Biochemist: The starting design is a nanobody against a non-specific protein-tyrosine kinase from Alkalibaculum bacchi.

Target: MKKNTKKSRVNDALIAHTDPKAIVSEAFRNMRTNVHYSNVDKELKVIQVTSTQQGEGKSTITANYATTLAQSGKRVLIIDCDLRRPNIHKVFGMPNVNGLINVLMRESELDRSIKYTKVEGVFVLVAGPVPPNPSEMLESKRMDEIIGVASENFDIILLDSPPVLPVTDALIISKYTEGTIVVIALEETQKEALKKTIESLENVGANIIGTVVNKANIKKGHYGYGGYSYKYAYKE

Starting design: QVQLQESGGGLVQAGGSLRLSCAASGNISSILIMGWYRQAPGKEREFVAAILRSGYPYYADSVKGRFTISRDNAKNTVYLQMNSLKPEDTAVYYCASGGRRYWGQGTQVTVSS

Computed backbone of the complex, before any changes:
Amino acid sequence: MKKNTKKSRVNDALIAHTDPKAIVSEAFRNMRTNVHYSNVDKELKVIQVTSTQQGEGKSTITANYATTLAQSGKRVLIIDCDLRRPNIHKVFGMPNVNGLINVLMRESELDRSIKYTKVEGVFVLVAGPVPPNPSEMLESKRMDEIIGVASENFDIILLDSPPVLPVTDALIISKYTEGTIVVIALEETQKEALKKTIESLENVGANIIGTVVNKANIKKGHYGYGGYSYKYAYKE
Amino acid sequence: QVQLQESGGGLVQAGGSLRLSCAASGNISSILIMGWYRQAPGKEREFVAAILRSGYPYYADSVKGRFTISRDNAKNTVYLQMNSLKPEDTAVYYCASGGRRYWGQGTQVTVSS
Repeated sequence: MKKNTKKSRVNDALIAHTDPKAIVSEAFRNMRTNVHYSNVDKELKVIQVTSTQQGEGKSTITANYATTLAQSGKRVLIIDCDLRRPNIHKVFGMPNVNGLINVLMRESELDRSIKYTKVEGVFVLVAGPVPPNPSEMLESKRMDEIIGVASENFDIILLDSPPVLPVTDALIISKYTEGTIVVIALEETQKEALKKTIESLENVGANIIGTVVNKANIKKGHYGYGGYSYKYAYKE
Repeated sequence: QVQLQESGGGLVQAGGSLRLSCAASGNISSILIMGWYRQAPGKEREFVAAILRSGYPYYADSVKGRFTISRDNAKNTVYLQMNSLKPEDTAVYYCASGGRRYWGQGTQVTVSS
């Protein structure tokens, strides 16, 4: 096991934790503020983070957003619902075992599968081994039960979903959520892809509360943080 | 439908110890996380410690190494062992469920110099 490598990736990816005063970390605090005001009368509890296509950096956005929520005193559970290309375990430097799929299959209990992280107030349920039938697993009555129990135990639940365009999983997951955030990558995401993504989510009644324009994934893939920014656009 | 009852607060000298208890009753089958918050006069309520039903604990940085949270699932009771107490630990201590939907009435802890 490459423990040192996992620890290094956790530190690099979680900028809101490792450098809370950085400009990028302020962008995540702005995201927290804007989502809070997206529904003035009701605090949203179950929020999906998704994207249009692969490679747009949604899991990094999810992890850093969770960190800023926890810094405001919230207890946050991240559930890795991307059962096809799970990534939350890599962001937090932990094994992808004993996760959501194992709880769905009744191979382990939810309370034994939830892991705390080095980030105070942030908990993770990793995806677990990739199943042969991800969409069917996500559509099950058992999934609804898991979200219900999680909601009784955490202030905020962030569902890290697969992209909308390649598969239907995020549309299925949206029925458990009170809000959906769509991540796109600056200068990579086609306007048509975003339009189709929004239409697909709206067709199933998802409450799209905003978009996040990400360019860190392009820059991080090559060398880190210079000039990097996140932008959150409130959707009315 | 869920009731939380704290006990064990009191007055103690700096460097001393106290053990708080929180007994849960009612419809508790979905409550996987129990924890402790505290509120000093004129300050916001702050997180202290929490424990999953599996026995997995976590702590605020200010209490790590001094406080230990544990639970007895047969008694539906959560304990907070507070050692090496400081005057800064003086507060009303509240037991809460993980989602903070259910709260106890609070128990006063006073640490004298």

How does it sit?

Structural biologist: All the structures and binding effects here are computed, not measured. Numbering is sequential along each chain, without an antibody scheme. The binder's CDR1 loop lies against the target helices bearing Asp111 and Asn153. CDR2 stretches from target Asp111 to Tyr116 and Phe123, while CDR3 makes polar contacts around target Arg75, Glu152 and Asp155.

Biochemist: What does Y58V do in CDR2?

Structural biologist: Binder Tyr58 rests against target Phe123, and the variant performs about the same in silico, so the starting sequence remains the working design. Valine also reaches Phe123, suggesting that this contact needs no ring.

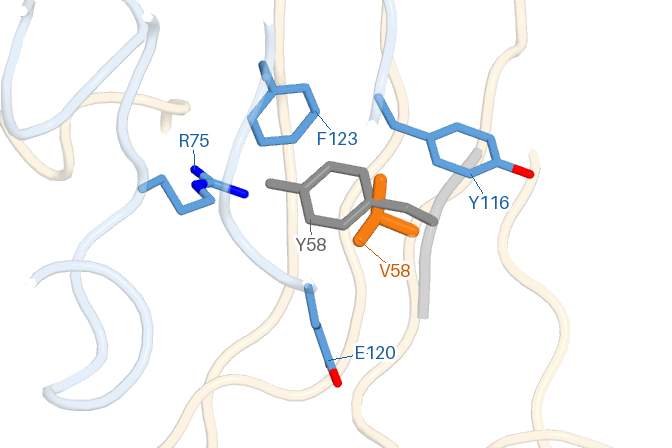
Y58V near target Arg75, Tyr116, Glu120 and Phe123, with the old side chain gray, the new one orange and target residues blue. The close-ups each come from a single predicted structure, whose polar contacts are dashed; some don't hold up in repeat predictions, and the text doesn't count them.

Biochemist: And Y56S, in the same loop?

Structural biologist: Binder Tyr56 leans on Tyr116 in a target loop. The modelled interface improves, and Y56S joins the working design. Serine only grazes Tyr116, and binder Ser54 loses its hydrogen bond to the target Asp111 backbone, so the contacts don't explain the gain. A smaller residue may let CDR2 settle differently.

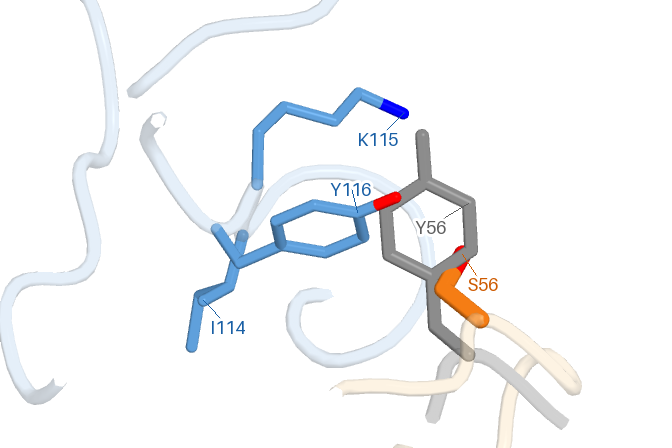
Y56S beside target Ile114, Lys115 and Tyr116.

Biochemist: What about I33T in CDR1?

Structural biologist: Binder Ile33 lies against target Arg75 and Phe123, both in strands, and its backbone hydrogen-bonds to target Asn153. The predicted loss is large, so isoleucine stays. The variant cannot be placed reliably, but threonine may be too small and polar for this patch.

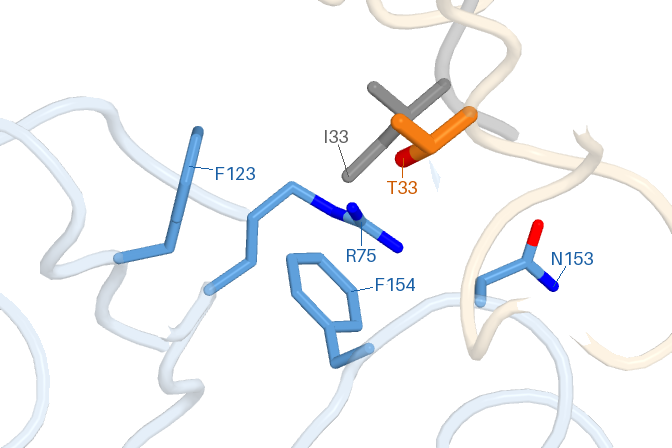
I33T with target Arg75, Phe123, Asn153 and Phe154.

Biochemist: How does Y58V fare with Ser56 in the binder?

Structural biologist: Binder Tyr58 now touches target Tyr116 and Glu120 and hydrogen-bonds to the latter's backbone. Here valine is disfavored by the calculation and is not kept. No dependable binding arrangement emerges. Y56S seems to have changed the tyrosine's role, giving the same substitution a different cost.

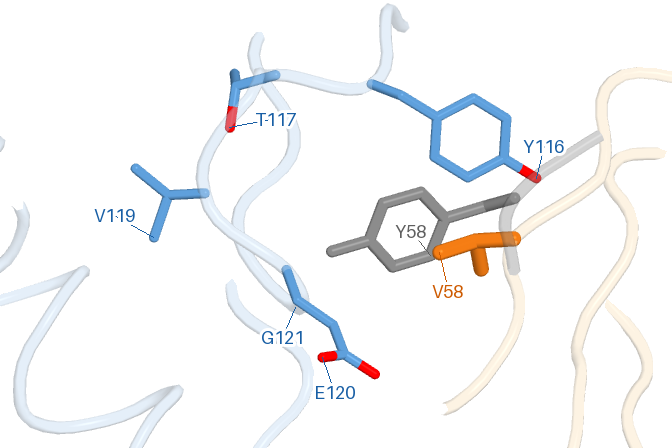
Y58V beside target Tyr116, Val119 and Glu120.

Biochemist: What happens with R100T in CDR3?

Structural biologist: Binder Arg100 forms a salt bridge with target Asp155 and a hydrogen bond to the target Gly73 backbone. Threonine brings a predicted gain and is carried forward. It nestles against Asp155, hydrogen-bonding through both backbone and side chain. A compact, neutral donor may suit an aspartate whose target neighbors include the positive Lys74 and Arg75.

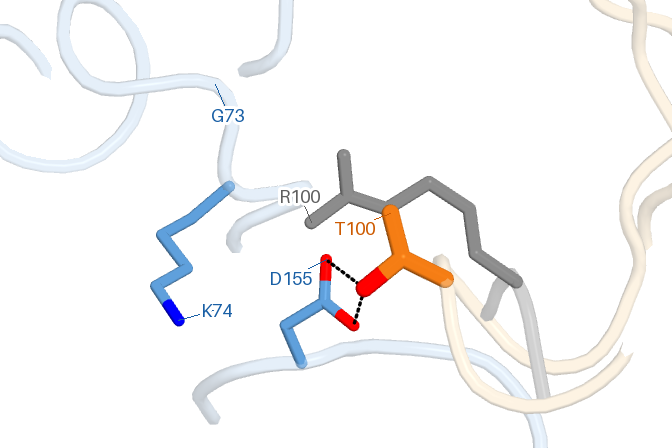
R100T with target Gly73, Lys74 and Asp155.

Biochemist: And R101P, next door?

Structural biologist: Binder Arg101 makes a salt bridge with target Glu152. The variant underperforms in silico, so arginine remains. Proline finds no stable partner. Binder Ser30 and Gly99 gain hydrogen bonds to target Glu152, as does binder Gly98 to target Arg75, but these apparently cannot offset the missing charge pair or stiffer backbone.

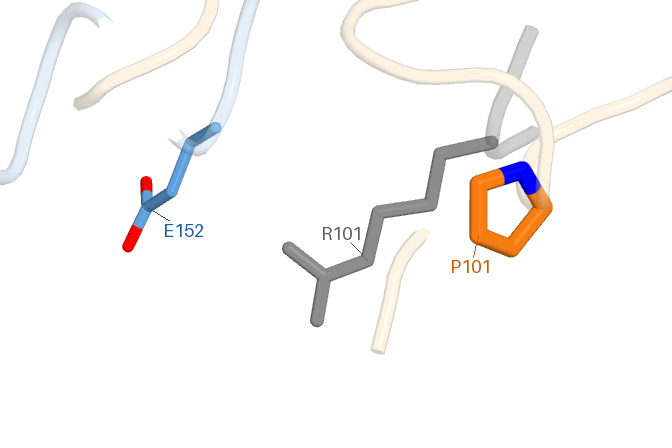
R101P with target Glu152.

Biochemist: What does S54Q do in CDR2?

Structural biologist: In the working design, binder Ser54 hydrogen-bonds to target Asp111 through both backbone and hydroxyl, and touches target Arg112. The modelled interface deteriorates, and serine is retained. Glutamine contacts both residues and adds a hydrogen bond to Arg112, but the side-chain bond to the Asp111 backbone disappears. A short hydroxyl probably fits this helix more closely.

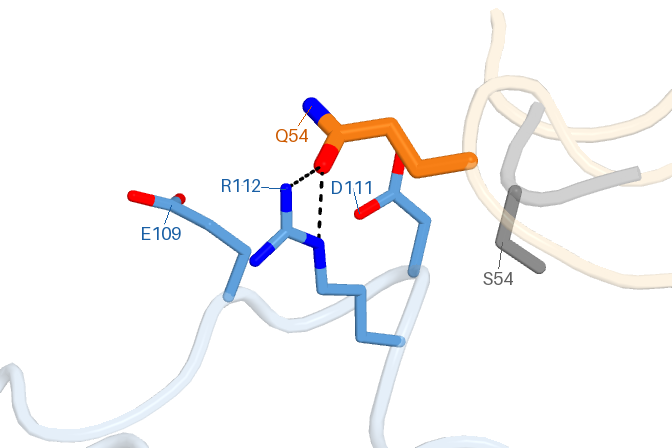
S54Q near target Glu109, Asp111 and Arg112.

Biochemist: How about the adjacent R53N?

Structural biologist: Binder Arg53 lies along target Asp111 and forms a salt bridge with it. The calculation disfavors the substitution, which is dropped. Asparagine still touches Asp111 but cannot pair with its charge, a plausible source of the loss.

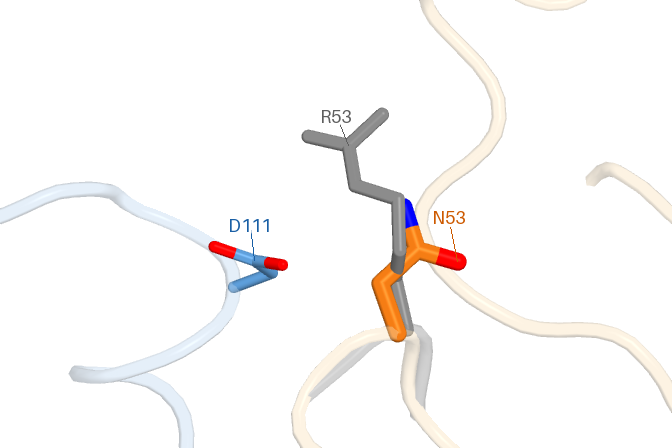
R53N with target Asp111.

Biochemist: What comes of G98R in CDR3?

Structural biologist: Binder Gly98 only brushes the target stretch from Glu152 to Asp155. Arginine gives a large predicted loss, so glycine stays. The variant's position on the target is uncertain. There may be no room for a bulky side chain, or the loop may need glycine's backbone freedom.

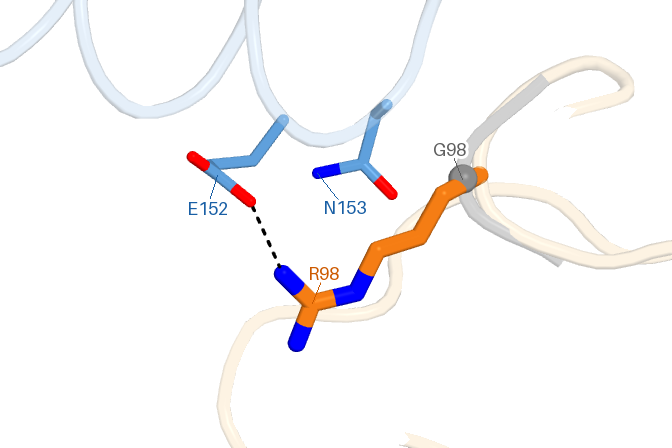
G98R beside target Glu152 and Asn153.

Biochemist: And T100K?

Structural biologist: Binder Thr100 sits against target Asp155, held by backbone and side-chain hydrogen bonds. Lysine underperforms it in silico and is set aside. A salt bridge replaces those contacts, while binder Gly98 gains a backbone hydrogen bond to target Arg75 and binder Ser54 loses its own to target Asp111. As with arginine, a long, positive side chain seems less suitable than close, neutral hydrogen bonding.

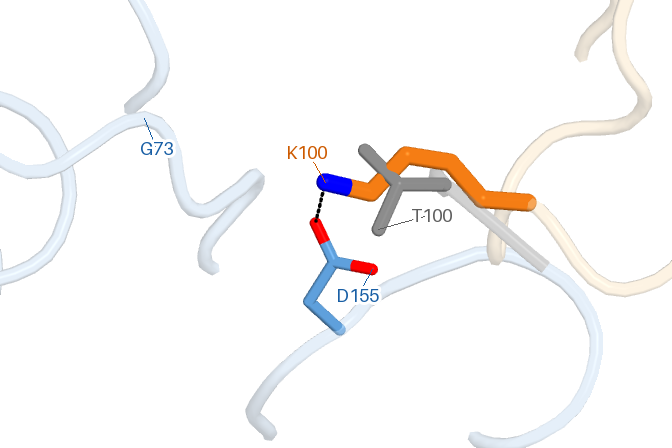
T100K with target Gly73 and Asp155.

Biochemist: What about T100H?

Structural biologist: Starting from the same threonine contacts with target Asp155, the modelled interface neither improves nor deteriorates appreciably, and the working design keeps Thr100. Histidine hydrogen-bonds to Asp155 and lies against it and target Arg75. Being polar and usually uncharged, it can probably do much of threonine's job.

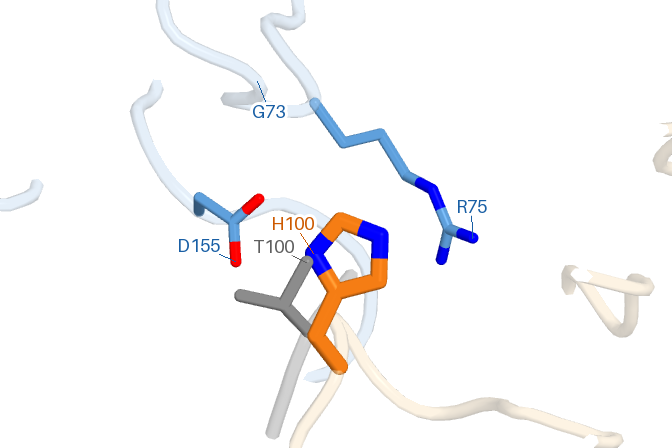
T100H near target Gly73, Arg75 and Asp155.

Biochemist: Back in CDR2, what does Y58L do?

Structural biologist: Binder Tyr58 contacts target Tyr116 and Glu120 and hydrogen-bonds to the backbone of target Val119 and Glu120. Leucine is strongly disfavored by the calculation and is not adopted. Only the Tyr116 contact survives. Like valine after Y56S, a purely hydrocarbon side chain may be a poor match for this loop's polar backbone.

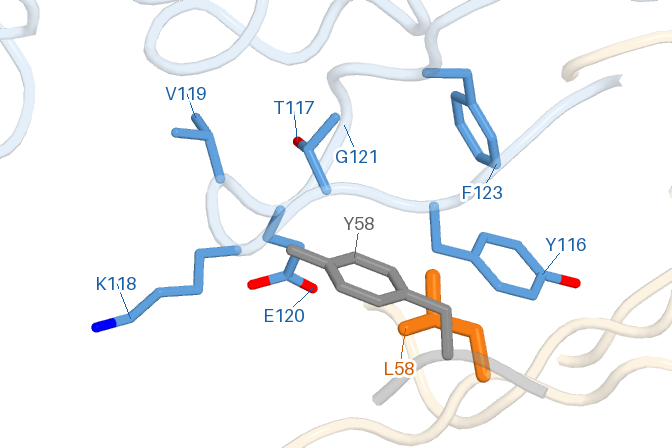
Y58L with target Tyr116, Val119, Glu120 and Phe123.

Biochemist: And L32V in CDR1?

Structural biologist: Binder Leu32 tucks among Leu110, Asp111, Val149 and Asn153 on the target helices, its backbone hydrogen-bonded to Asn153. The modelled interface deteriorates sharply, so leucine remains. Valine preserves the Asp111 and Asn153 contacts but misses Leu110 and Val149. It is probably too short to cover that hydrophobic pair.

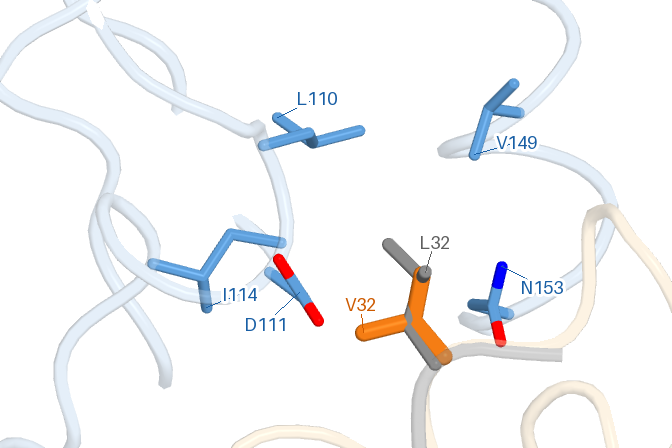
L32V among target Leu110, Asp111, Ile114, Val149 and Asn153.

Biochemist: How does Y58D fare?

Structural biologist: Binder Tyr58 again starts against target Tyr116 and Glu120, hydrogen-bonded to the target backbone at Val119 and Glu120. The predicted gain is large, and this becomes the working design. Aspartate keeps just the Tyr116 contact. Elsewhere, binder Arg101 gains a hydrogen bond to the target Ser151 backbone, and binder Ile33 loses its backbone bond to target Asn153. Leucine keeps the same local contact with the opposite outcome, so those contacts offer no explanation. Aspartate's polarity or charge might matter.

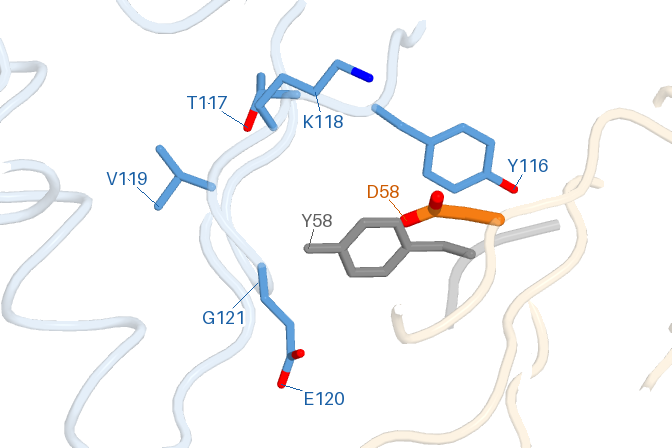
Y58D beside target Tyr116, Lys118, Val119 and Glu120.

Biochemist: What happens with R53P?

Structural biologist: Binder Arg53 now rests on target Asp111 without the salt bridge. Proline underperforms badly in silico and is discarded. There is no trustworthy placement to inspect, but its ring could distort the CDR2 backbone, and like asparagine it removes a positive charge beside Asp111.

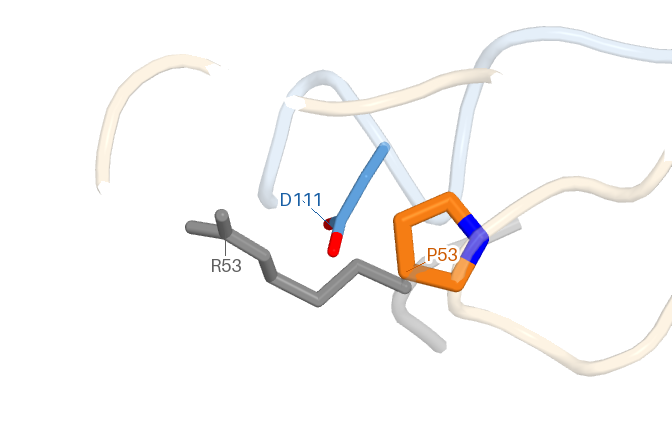
R53P with target Asp111.

Biochemist: And G99S in CDR3?

Structural biologist: Binder Gly99 shares a backbone-to-backbone hydrogen bond with target Asn153. The calculation strongly disfavors serine, so glycine is kept. The bond shifts to target Glu152, while binder Ser54 and Arg101 lose their bonds to the target backbone at Asp111 and Ser151, respectively. Even a small side chain here may shift the whole binder.

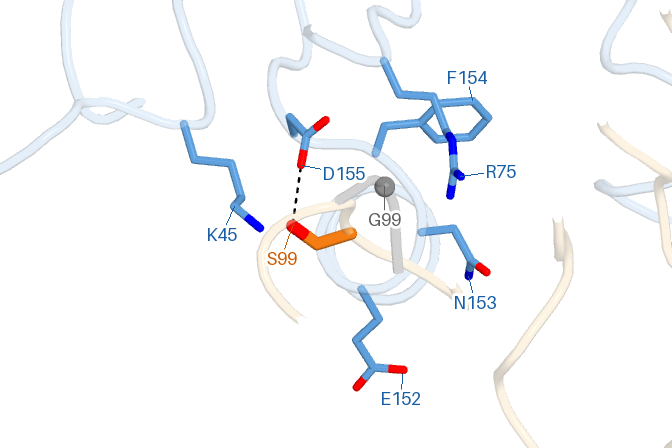
G99S near target Lys45, Arg75 and Glu152 through Asp155.

Biochemist: Which design comes out best overall?

Structural biologist: The Y56S/Y58D/R100T design, which far outperforms the start in silico and has a confidently predicted interface.

Final design: QVQLQESGGGLVQAGGSLRLSCAASGNISSILIMGWYRQAPGKEREFVAAILRSGSPDYADSVKGRFTISRDNAKNTVYLQMNSLKPEDTAVYYCASGGTRYWGQGTQVTVSS

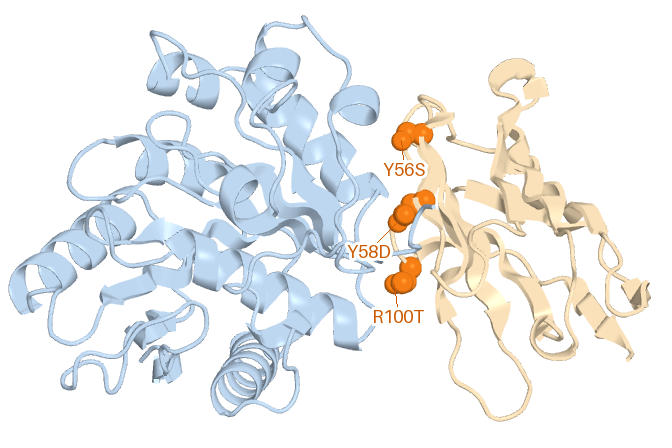
The whole final complex, with the target pale blue, the binder pale orange and the Y56S/Y58D/R100T side chains as orange spheres.

Biochemist: So what does this target want from a binder?

Structural biologist: In CDR1, the predictions favor hydrophobic side chains with enough reach: Leu32 for target Leu110 and Val149, and Ile33 for target Phe123. Framework Tyr37 and Phe47 also meet target Arg75 and Glu120, respectively, though no variant tests them.

In CDR2, they favor positive Arg53 and short, polar Ser54 at target Asp111, with small Ser56 and acidic Asp58 beside target Tyr116. In CDR3, they favor Gly98 and Gly99 close to the target backbone, a neutral hydrogen-bond donor such as Thr100 for target Asp155, and Arg101 near target Ser151 and Glu152.

They argue against shortening binder positions 32 and 33, lengthening 54, adding side chains at 98 or 99, and placing proline at 53 or 101. They also disfavor long, positive residues at binder position 100 and, once Ser56 is present, valine or leucine at 58.